Engineer: A tryptophan on a strand, in the company of several tyrosines, marks the site on our target, a DUF1653 domain-containing protein. The binder is a helical minibinder of 64 residues.

The target sequence is: MIDAEPRPGRYRHFKGGLYEVVDHARHSETQEWLVVYRALYGEGGLWVRPRAMFLESVEHQGVRVPRFARIEDSPESTDSPGDSKKFG

The starting binder is: SKRREIARLEAKLAQYHRFRGYLERLLVKLAGSKSAVQHILLTIKDVNDQIAATEREKAAVEAQ

In silico complex, binder last:
Amino acid sequence: MIDAEPRPGRYRHFKGGLYEVVDHARHSETQEWLVVYRALYGEGGLWVRPRAMFLESVEHQGVRVPRFARIEDSPESTDSPGDSKKFG
Amino acid sequence: SKRREIARLEAKLAQYHRFRGYLERLLVKLAGSKSAVQHILLTIKDVNDQIAATEREKAAVEAQ
Repeated sequence: MIDAEPRPGRYRHFKGGLYEVVDHARHSETQEWLVVYRALYGEGGLWVRPRAMFLESVEHQGVRVPRFARIEDSPESTDSPGDSKKFG
Repeated sequence: SKRREIARLEAKLAQYHRFRGYLERLLVKLAGSKSAVQHILLTIKDVNDQIAATEREKAAVEAQ
């Protein structure tokens, strides 16, 4: 199993949908690395997209956010917050 | 460094273009699945937004 990013696990797309990264594959024609993932909603089929595109940040409402954010890592960013009266 | 930035942006555009072409072929093949079509179309819209953003970045680099 490759330990390269994105690591297998659950991710939230910036439009709200949930996905699971399953593995990586190499595109036979372009030699580019692809992320293999599935939607955790609807029929749940498998999909691929280029690794760079999976990992990229996008602009959403004037803010740069990850296209896919790791769910298990994202909530812990609030851990500095016992005093997090607000989020900066 | 200007030439490196332009080359990097052009490589991103090429990757987006190839991926969109793949998605368009999948769209034809999977036209009978409503959820697959929805996912593919949302993905194509996202790719088109990134193409536009990358073209804007390239124009900004050229204006330096």

Analyst: Every structure and outcome here is computed, with no measurement of binding behind it. Each trial changes the best design so far, the template, and is judged against it.

Engineer: What happens with tyrosine in place of the binder's Asp46, on helix 2?

Analyst: The change is predicted to be damaging. A small acid becomes a large aromatic, but neither version has a reliable placement on the target, so contacts cannot explain the result.

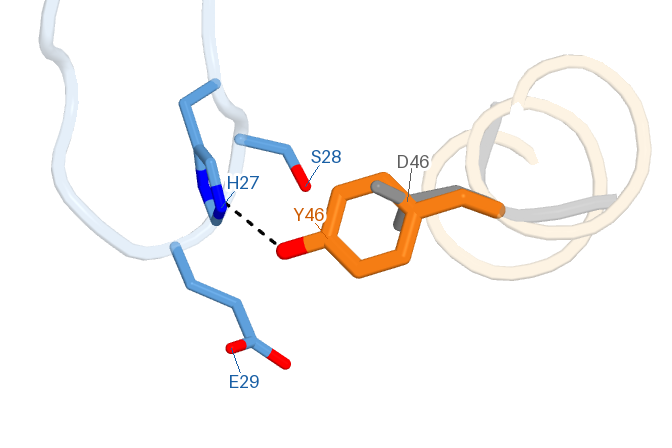
Tyrosine (orange) in place of binder Asp46 (gray), with target His27, Ser28 and Glu29 in blue. Only one of the repeated predictions is pictured each time, with dashes for its possible hydrogen bonds; the text follows the consensus of the predictions, so the two can differ.

Engineer: How about valine in place of Gln15 and aspartate in place of Phe19 on helix 1, with glutamate in place of Gln50 on helix 2?

Analyst: Together they are predicted to destabilize the complex. The binder loses an aromatic ring and gains two acids, but its position remains uncertain, and no single change can be blamed.

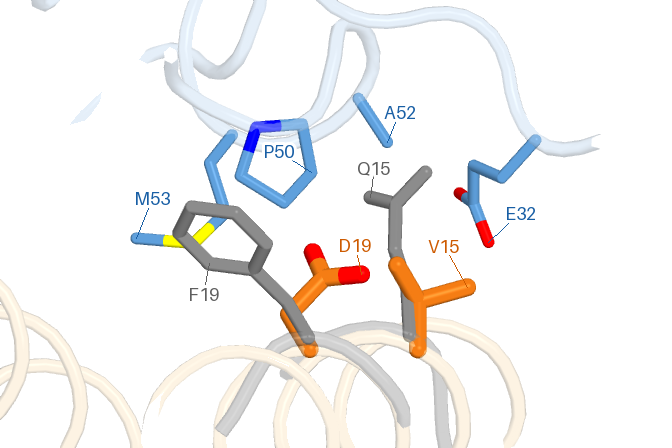
Aspartate in place of binder Phe19 and valine in place of Gln15, with target Glu32, Pro50 and Met53.

Engineer: And tryptophan in place of Gln50?

Analyst: The modelled interface deteriorates. A bulky ring replaces a flexible amide, and there is still no dependable geometry to interpret.

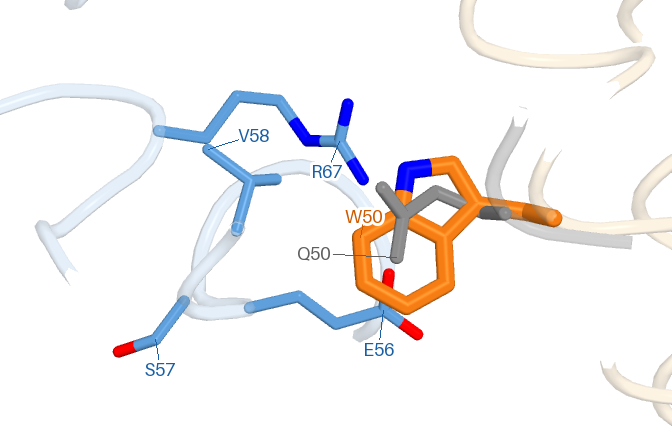
Tryptophan in place of binder Gln50, with target Glu56, Val58 and Arg67.

Engineer: What does methionine in place of Phe19 do?

Analyst: It is predicted to be damaging. Methionine is also hydrophobic, so the ring's shape may matter, though no trustworthy contacts back that inference here.

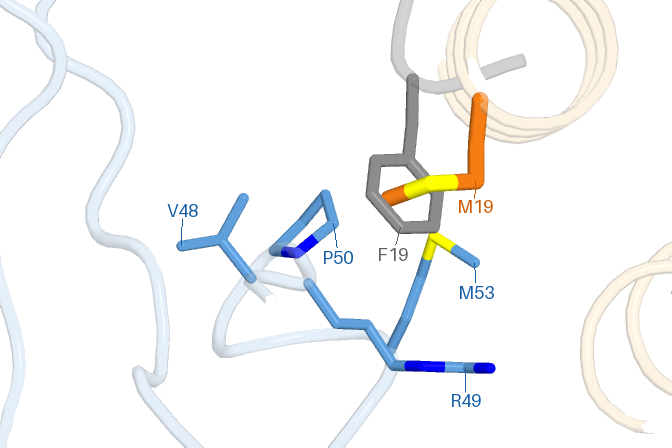
Methionine in place of binder Phe19, with target Val48, Arg49, Pro50 and Met53.

Engineer: On helix 2, what about glutamine in place of His39?

Analyst: That is predicted to destabilize the complex, so the starting design remains the template. Glutamine can hydrogen bond but has no ring; with the binder's placement unresolved, the cause stays open.

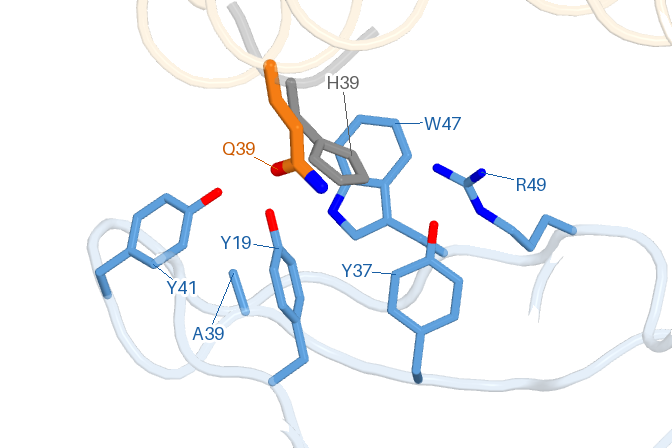
Glutamine in place of binder His39, with target Tyr19, Tyr37, Tyr41 and Trp47.

Engineer: On helix 1, what about histidine in place of Lys12?

Analyst: The modelled interface improves, and His12 joins the template. The binder now settles into a definite position, although His12 makes no lasting contact with the target. Removing a positive charge or altering the helix may help indirectly, but the contacts do not explain the gain.

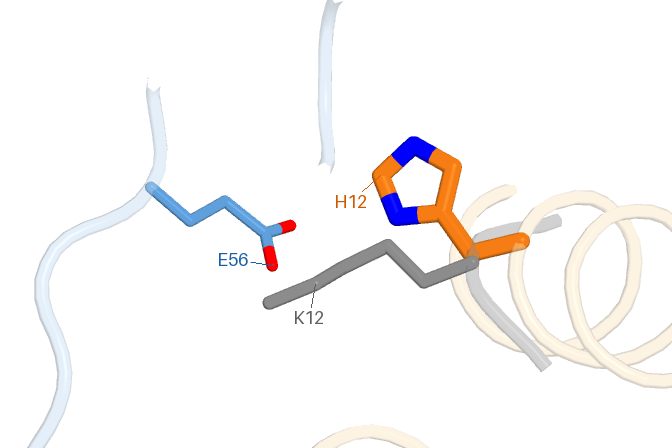
Histidine in place of binder Lys12, with target Glu56.

Engineer: How does methionine in place of Val47, on helix 2, fare?

Analyst: It is predicted to be damaging. Val47 rests against the target's Met53, whereas the variant has no reliable placement. A longer side chain may not fit where the compact valine does.

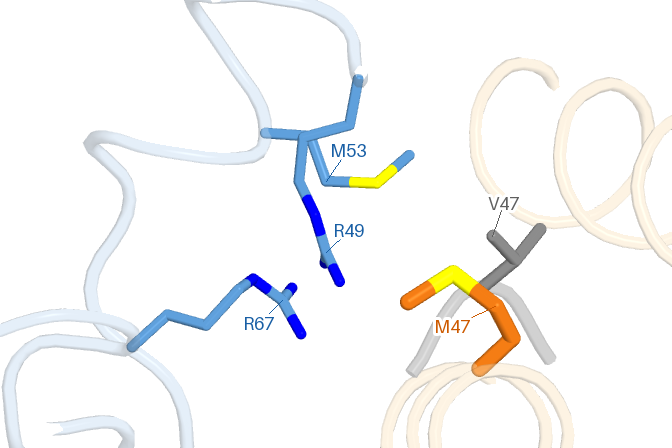
Methionine in place of binder Val47, with target Arg49, Met53 and Arg67.

Engineer: Take isoleucine in place of Arg18, alanine in place of Ser35 and tryptophan in place of Ile40. What follows?

Analyst: The modelled interface deteriorates sharply. In the template, Arg18 on helix 1 forms a salt bridge with target Glu32. On helix 2, Ser35 hydrogen bonds to target Glu43 and Ile40 lies against target Trp47. The variant loses its defined position. It removes two polar partners and may crowd the target's tryptophan, but those effects cannot be separated.

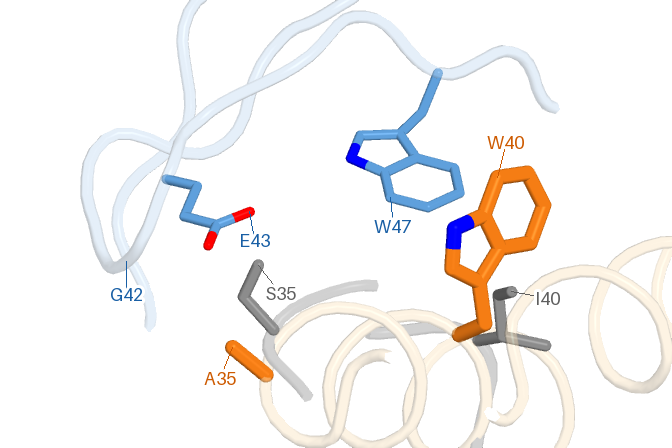
Tryptophan in place of binder Ile40 and alanine in place of Ser35, with target Gly42, Glu43 and Trp47.

Engineer: What about isoleucine in place of His39?

Analyst: It is predicted to destabilize the complex greatly. His39 nestles among the target's Tyr19, Tyr37 and Trp47 and hydrogen bonds to its Tyr37 and Tyr41. With isoleucine, the docking becomes uncertain. Since glutamine also fares worse, this aromatic pocket seems to favor a flat ring and hydrogen bonding in the same side chain.

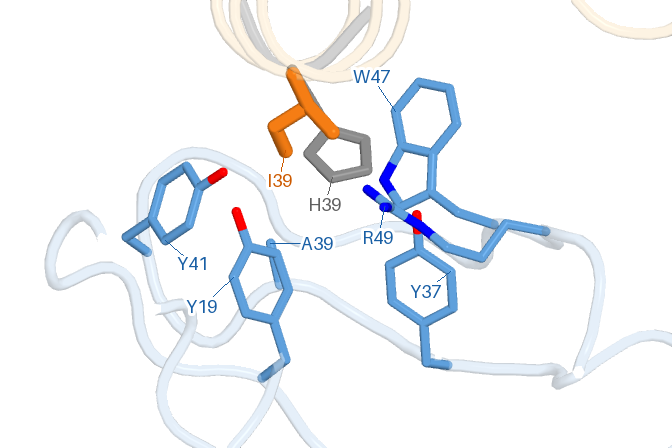
Isoleucine in place of binder His39, with target Tyr19, Tyr37, Tyr41 and Trp47.

Engineer: And glutamine in place of Phe19?

Analyst: That change is predicted to be severely damaging. Phe19 covers the target's Val48, Arg49, Pro50 and Met53, and the glutamine variant finds no clear placement. An amide probably suits this largely nonpolar contact poorly, and the methionine trial suggests that hydrophobicity alone is not enough.

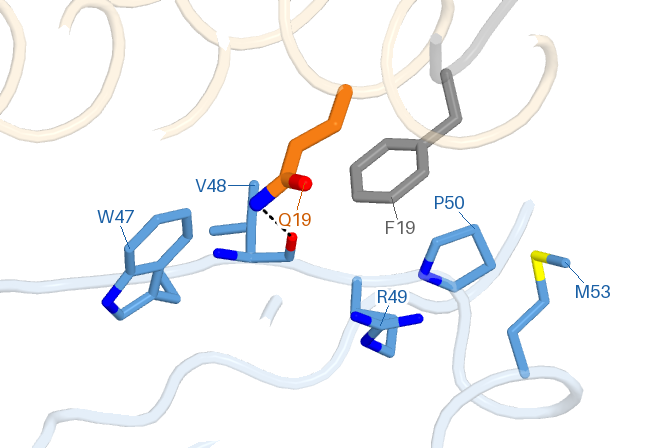
Glutamine in place of binder Phe19, with target Val48, Arg49, Pro50 and Met53.

Engineer: What comes of histidine in place of Arg18?

Analyst: The modelled interface deteriorates badly. The arrangement in which Arg18 pairs with target Glu32 gives way to an uncertain one. Histidine is shorter and mostly uncharged, so it probably cannot supply that salt bridge.

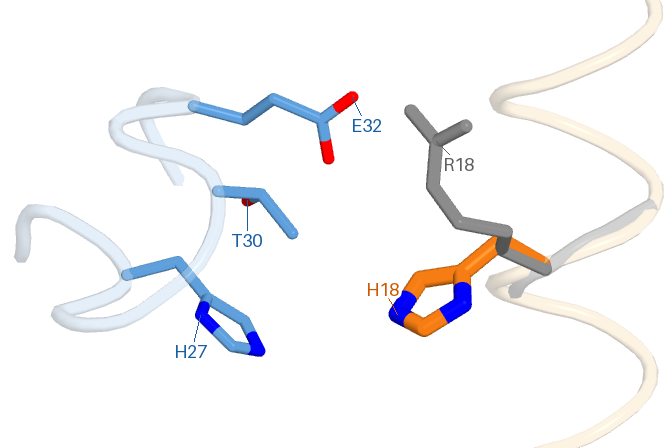
Histidine in place of binder Arg18, with target His27, Thr30 and Glu32.

Engineer: Consider leucine in place of Lys2, serine in place of Gln15 and lysine in place of Tyr16, all on helix 1.

Analyst: The set is predicted to destabilize the complex strongly. In the template, Lys2 has no persistent partner, Gln15 leans on target Glu32 and Pro50, and Tyr16 on target Met53. The variant cannot be placed reliably, and this trial cannot tell which change is responsible.

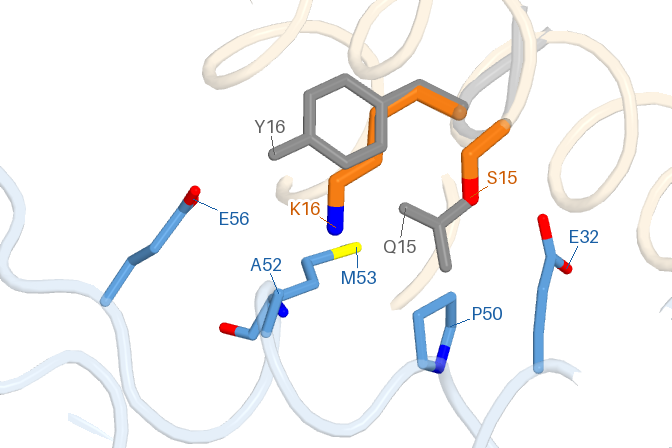
Serine in place of binder Gln15 and lysine in place of Tyr16, with target Glu32, Pro50, Met53 and Glu56.

Engineer: In the binder's loop, what does proline in place of Ser33 do?

Analyst: It is predicted to be highly damaging. Ser33 only grazes target Glu43, yet with proline the binder's position is no longer clear. So slight a contact hardly explains that; proline may restrict the loop and disturb how the two helices sit.

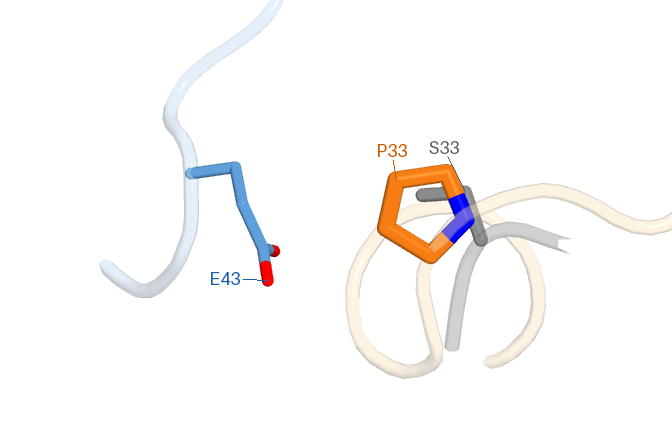
Proline in place of binder Ser33, with target Glu43.

Engineer: What about lysine in place of Tyr16 by itself?

Analyst: The modelled interface improves greatly, and Lys16 enters the template. Like tyrosine, lysine lies against target Met53, but it adds a salt bridge to target Glu56. Its hydrocarbon stem and charged tip appear to suit a nonpolar patch beside an acid.

Elsewhere, binder Gln15 gains a hydrogen bond to target Glu32. Binder Gln50 gains one to the backbone of target Met53, while losing one to target Arg67 and its packing against Glu56. Binder His39 loses its bond to target Tyr41. The earlier set containing Lys16 evidently hides a useful change.

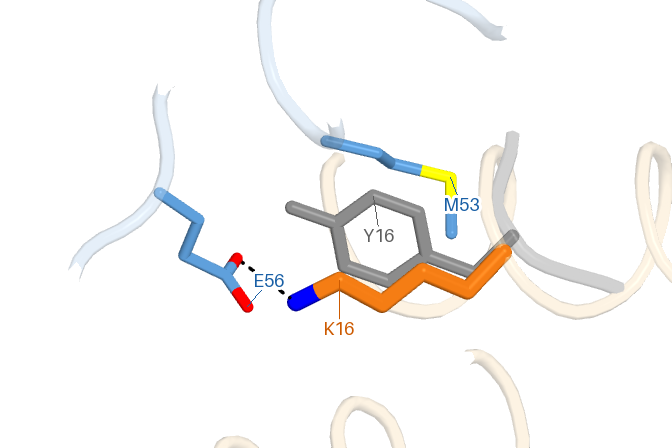
Lysine in place of binder Tyr16, with target Met53 and Glu56.

Engineer: How do serine in place of Gln15, aspartate in place of Lys45 and methionine in place of Gln50 fare together?

Analyst: They are predicted to be advantageous, and all three pass into the template. On helix 2, Lys45 has no regular partner, whereas Asp45 forms a salt bridge with target Lys15, plausibly turning repulsion into attraction. Met50 gives up glutamine's hydrogen bonds to target Glu56 and the Met53 backbone, and lies along the target's Met53, Glu56 and Arg67. Ser15 drops the contacts with target Glu32 and Pro50 and just brushes Met53.

Binder His39 also regains its bond to target Tyr41, and binder Asp49 pairs with target Arg67. Meanwhile binder Arg18 loses its bridge to target Glu32, and binder Val47 parts from target Met53. The gain belongs to the combination, since no variant isolates any of the three.

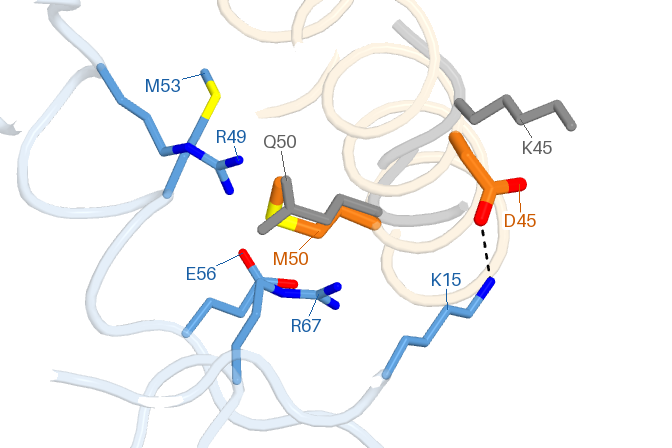
Methionine in place of binder Gln50 and aspartate in place of Lys45, with target Lys15, Met53, Glu56 and Arg67.

Engineer: What happens with histidine in place of Met50?

Analyst: The modelled interface deteriorates steeply. His50 touches and hydrogen bonds to target Glu56 but lacks methionine's packing against target Met53 and Arg67, and binder Lys16 loses its salt bridge to Glu56. Binder Thr43 gains a hydrogen bond to target Arg49 and binder Val47 returns to Met53, without making up the loss. Histidine may cover the patch less well while competing with Lys16 for the acid.

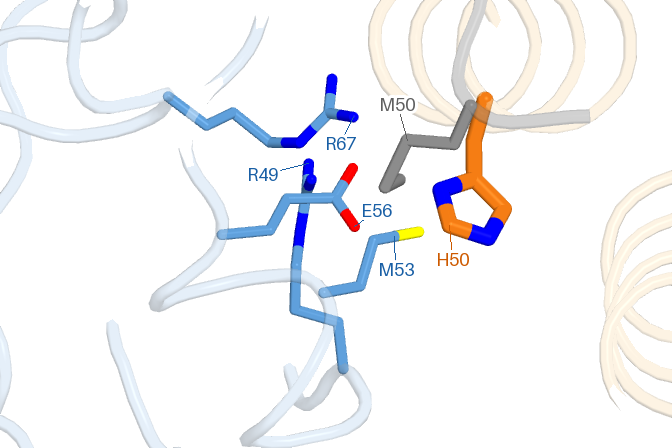
Histidine in place of binder Met50, with target Arg49, Met53, Glu56 and Arg67.

Engineer: And phenylalanine in place of Asp46?

Analyst: It is predicted to destabilize the complex severely. Asp46 sits against the target's His13, Arg49 and Arg67, hydrogen bonding to the histidine and forming salt bridges with both arginines. With phenylalanine, no dependable arrangement remains. Tyrosine also fares worse here, which suggests that this basic cluster needs a small acid and has little use for a bulky ring.

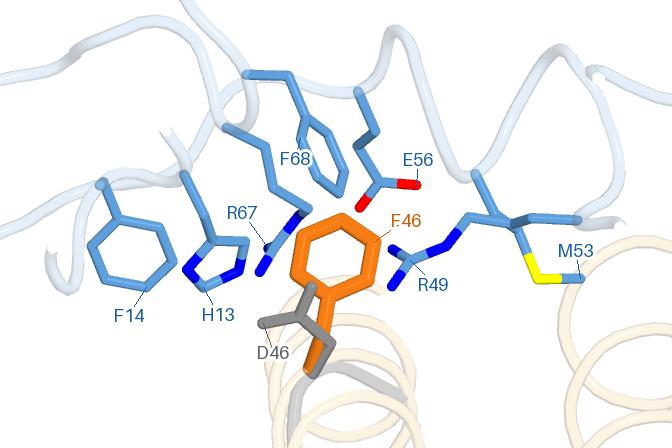
Phenylalanine in place of binder Asp46, with target His13, Arg49 and Arg67.

Engineer: What about phenylalanine in place of each of Leu30, Leu42 and Asp49?

Analyst: The combination is predicted to be damaging. On helix 1, Leu30 skims target Trp47, while Phe30 has no consistent contact. On helix 2, Phe42 exchanges leucine's faint contacts with target Tyr19 and Tyr41 for packing against target His13 and Lys15. Phe49 meets target Val58 but forfeits the salt bridge to target Arg67. That loss may outweigh the new packing, though the changes are not tested separately.

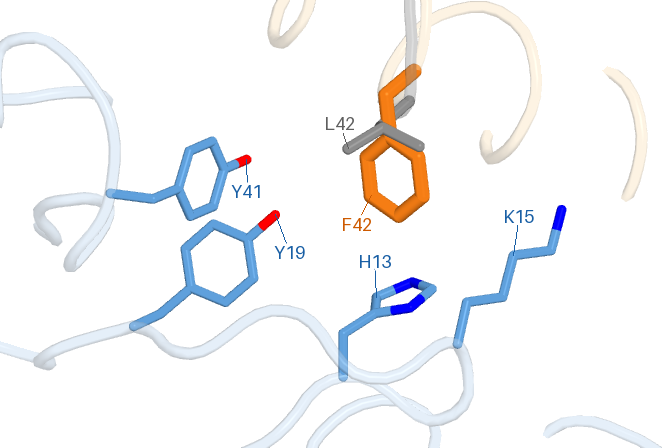
Phenylalanine in place of binder Leu42, with target His13, Lys15, Tyr19 and Tyr41.

Engineer: Which design comes out best overall?

Analyst: The template carrying His12, Ser15, Lys16, Asp45 and Met50. Its modelled interface improves greatly on the start and is predicted with confidence.

Its sequence is: SKRREIARLEAHLASKHRFRGYLERLLVKLAGSKSAVQHILLTIDDVNDMIAATEREKAAVEAQ

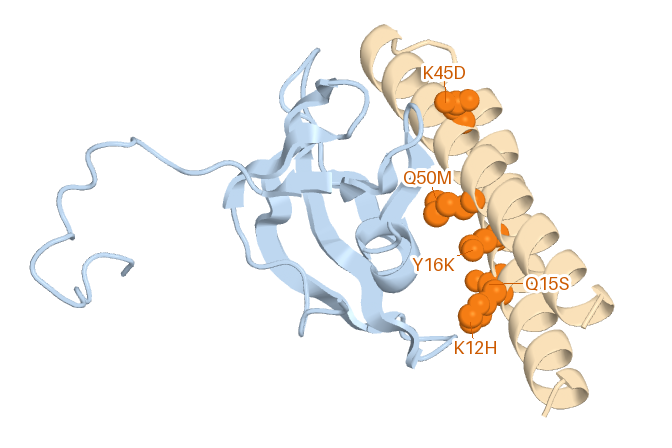
The whole final complex, with the target pale blue, the binder pale orange and side chains that differ from the start as orange spheres.

Engineer: So what does this target want from a binder?

Analyst: The predictions favor histidine at binder position 39, within the target's pocket of tyrosines and Trp47, and phenylalanine at 19, over target Arg49, Pro50 and Met53. Around the pocket, binder Ala36 and Ile40 meet target Trp47, Gln38 meets target Tyr41, and Ser35 meets target Glu43.

They also favor matched charges: aspartate at 46 for target Arg49 and Arg67, and lysine at 16, reaching across target Met53 to Glu56. Aspartates at 45 and 49 pair with target Lys15 and Arg67, although their evidence comes only from combined changes. At 50, flexible methionine is preferred to histidine. His12 is worth keeping, though contacts do not show why.

The predictions argue against aromatic rings at binder position 46, replacing His39 or Phe19, methionine at 47, histidine at 18 and proline at 33 in the loop.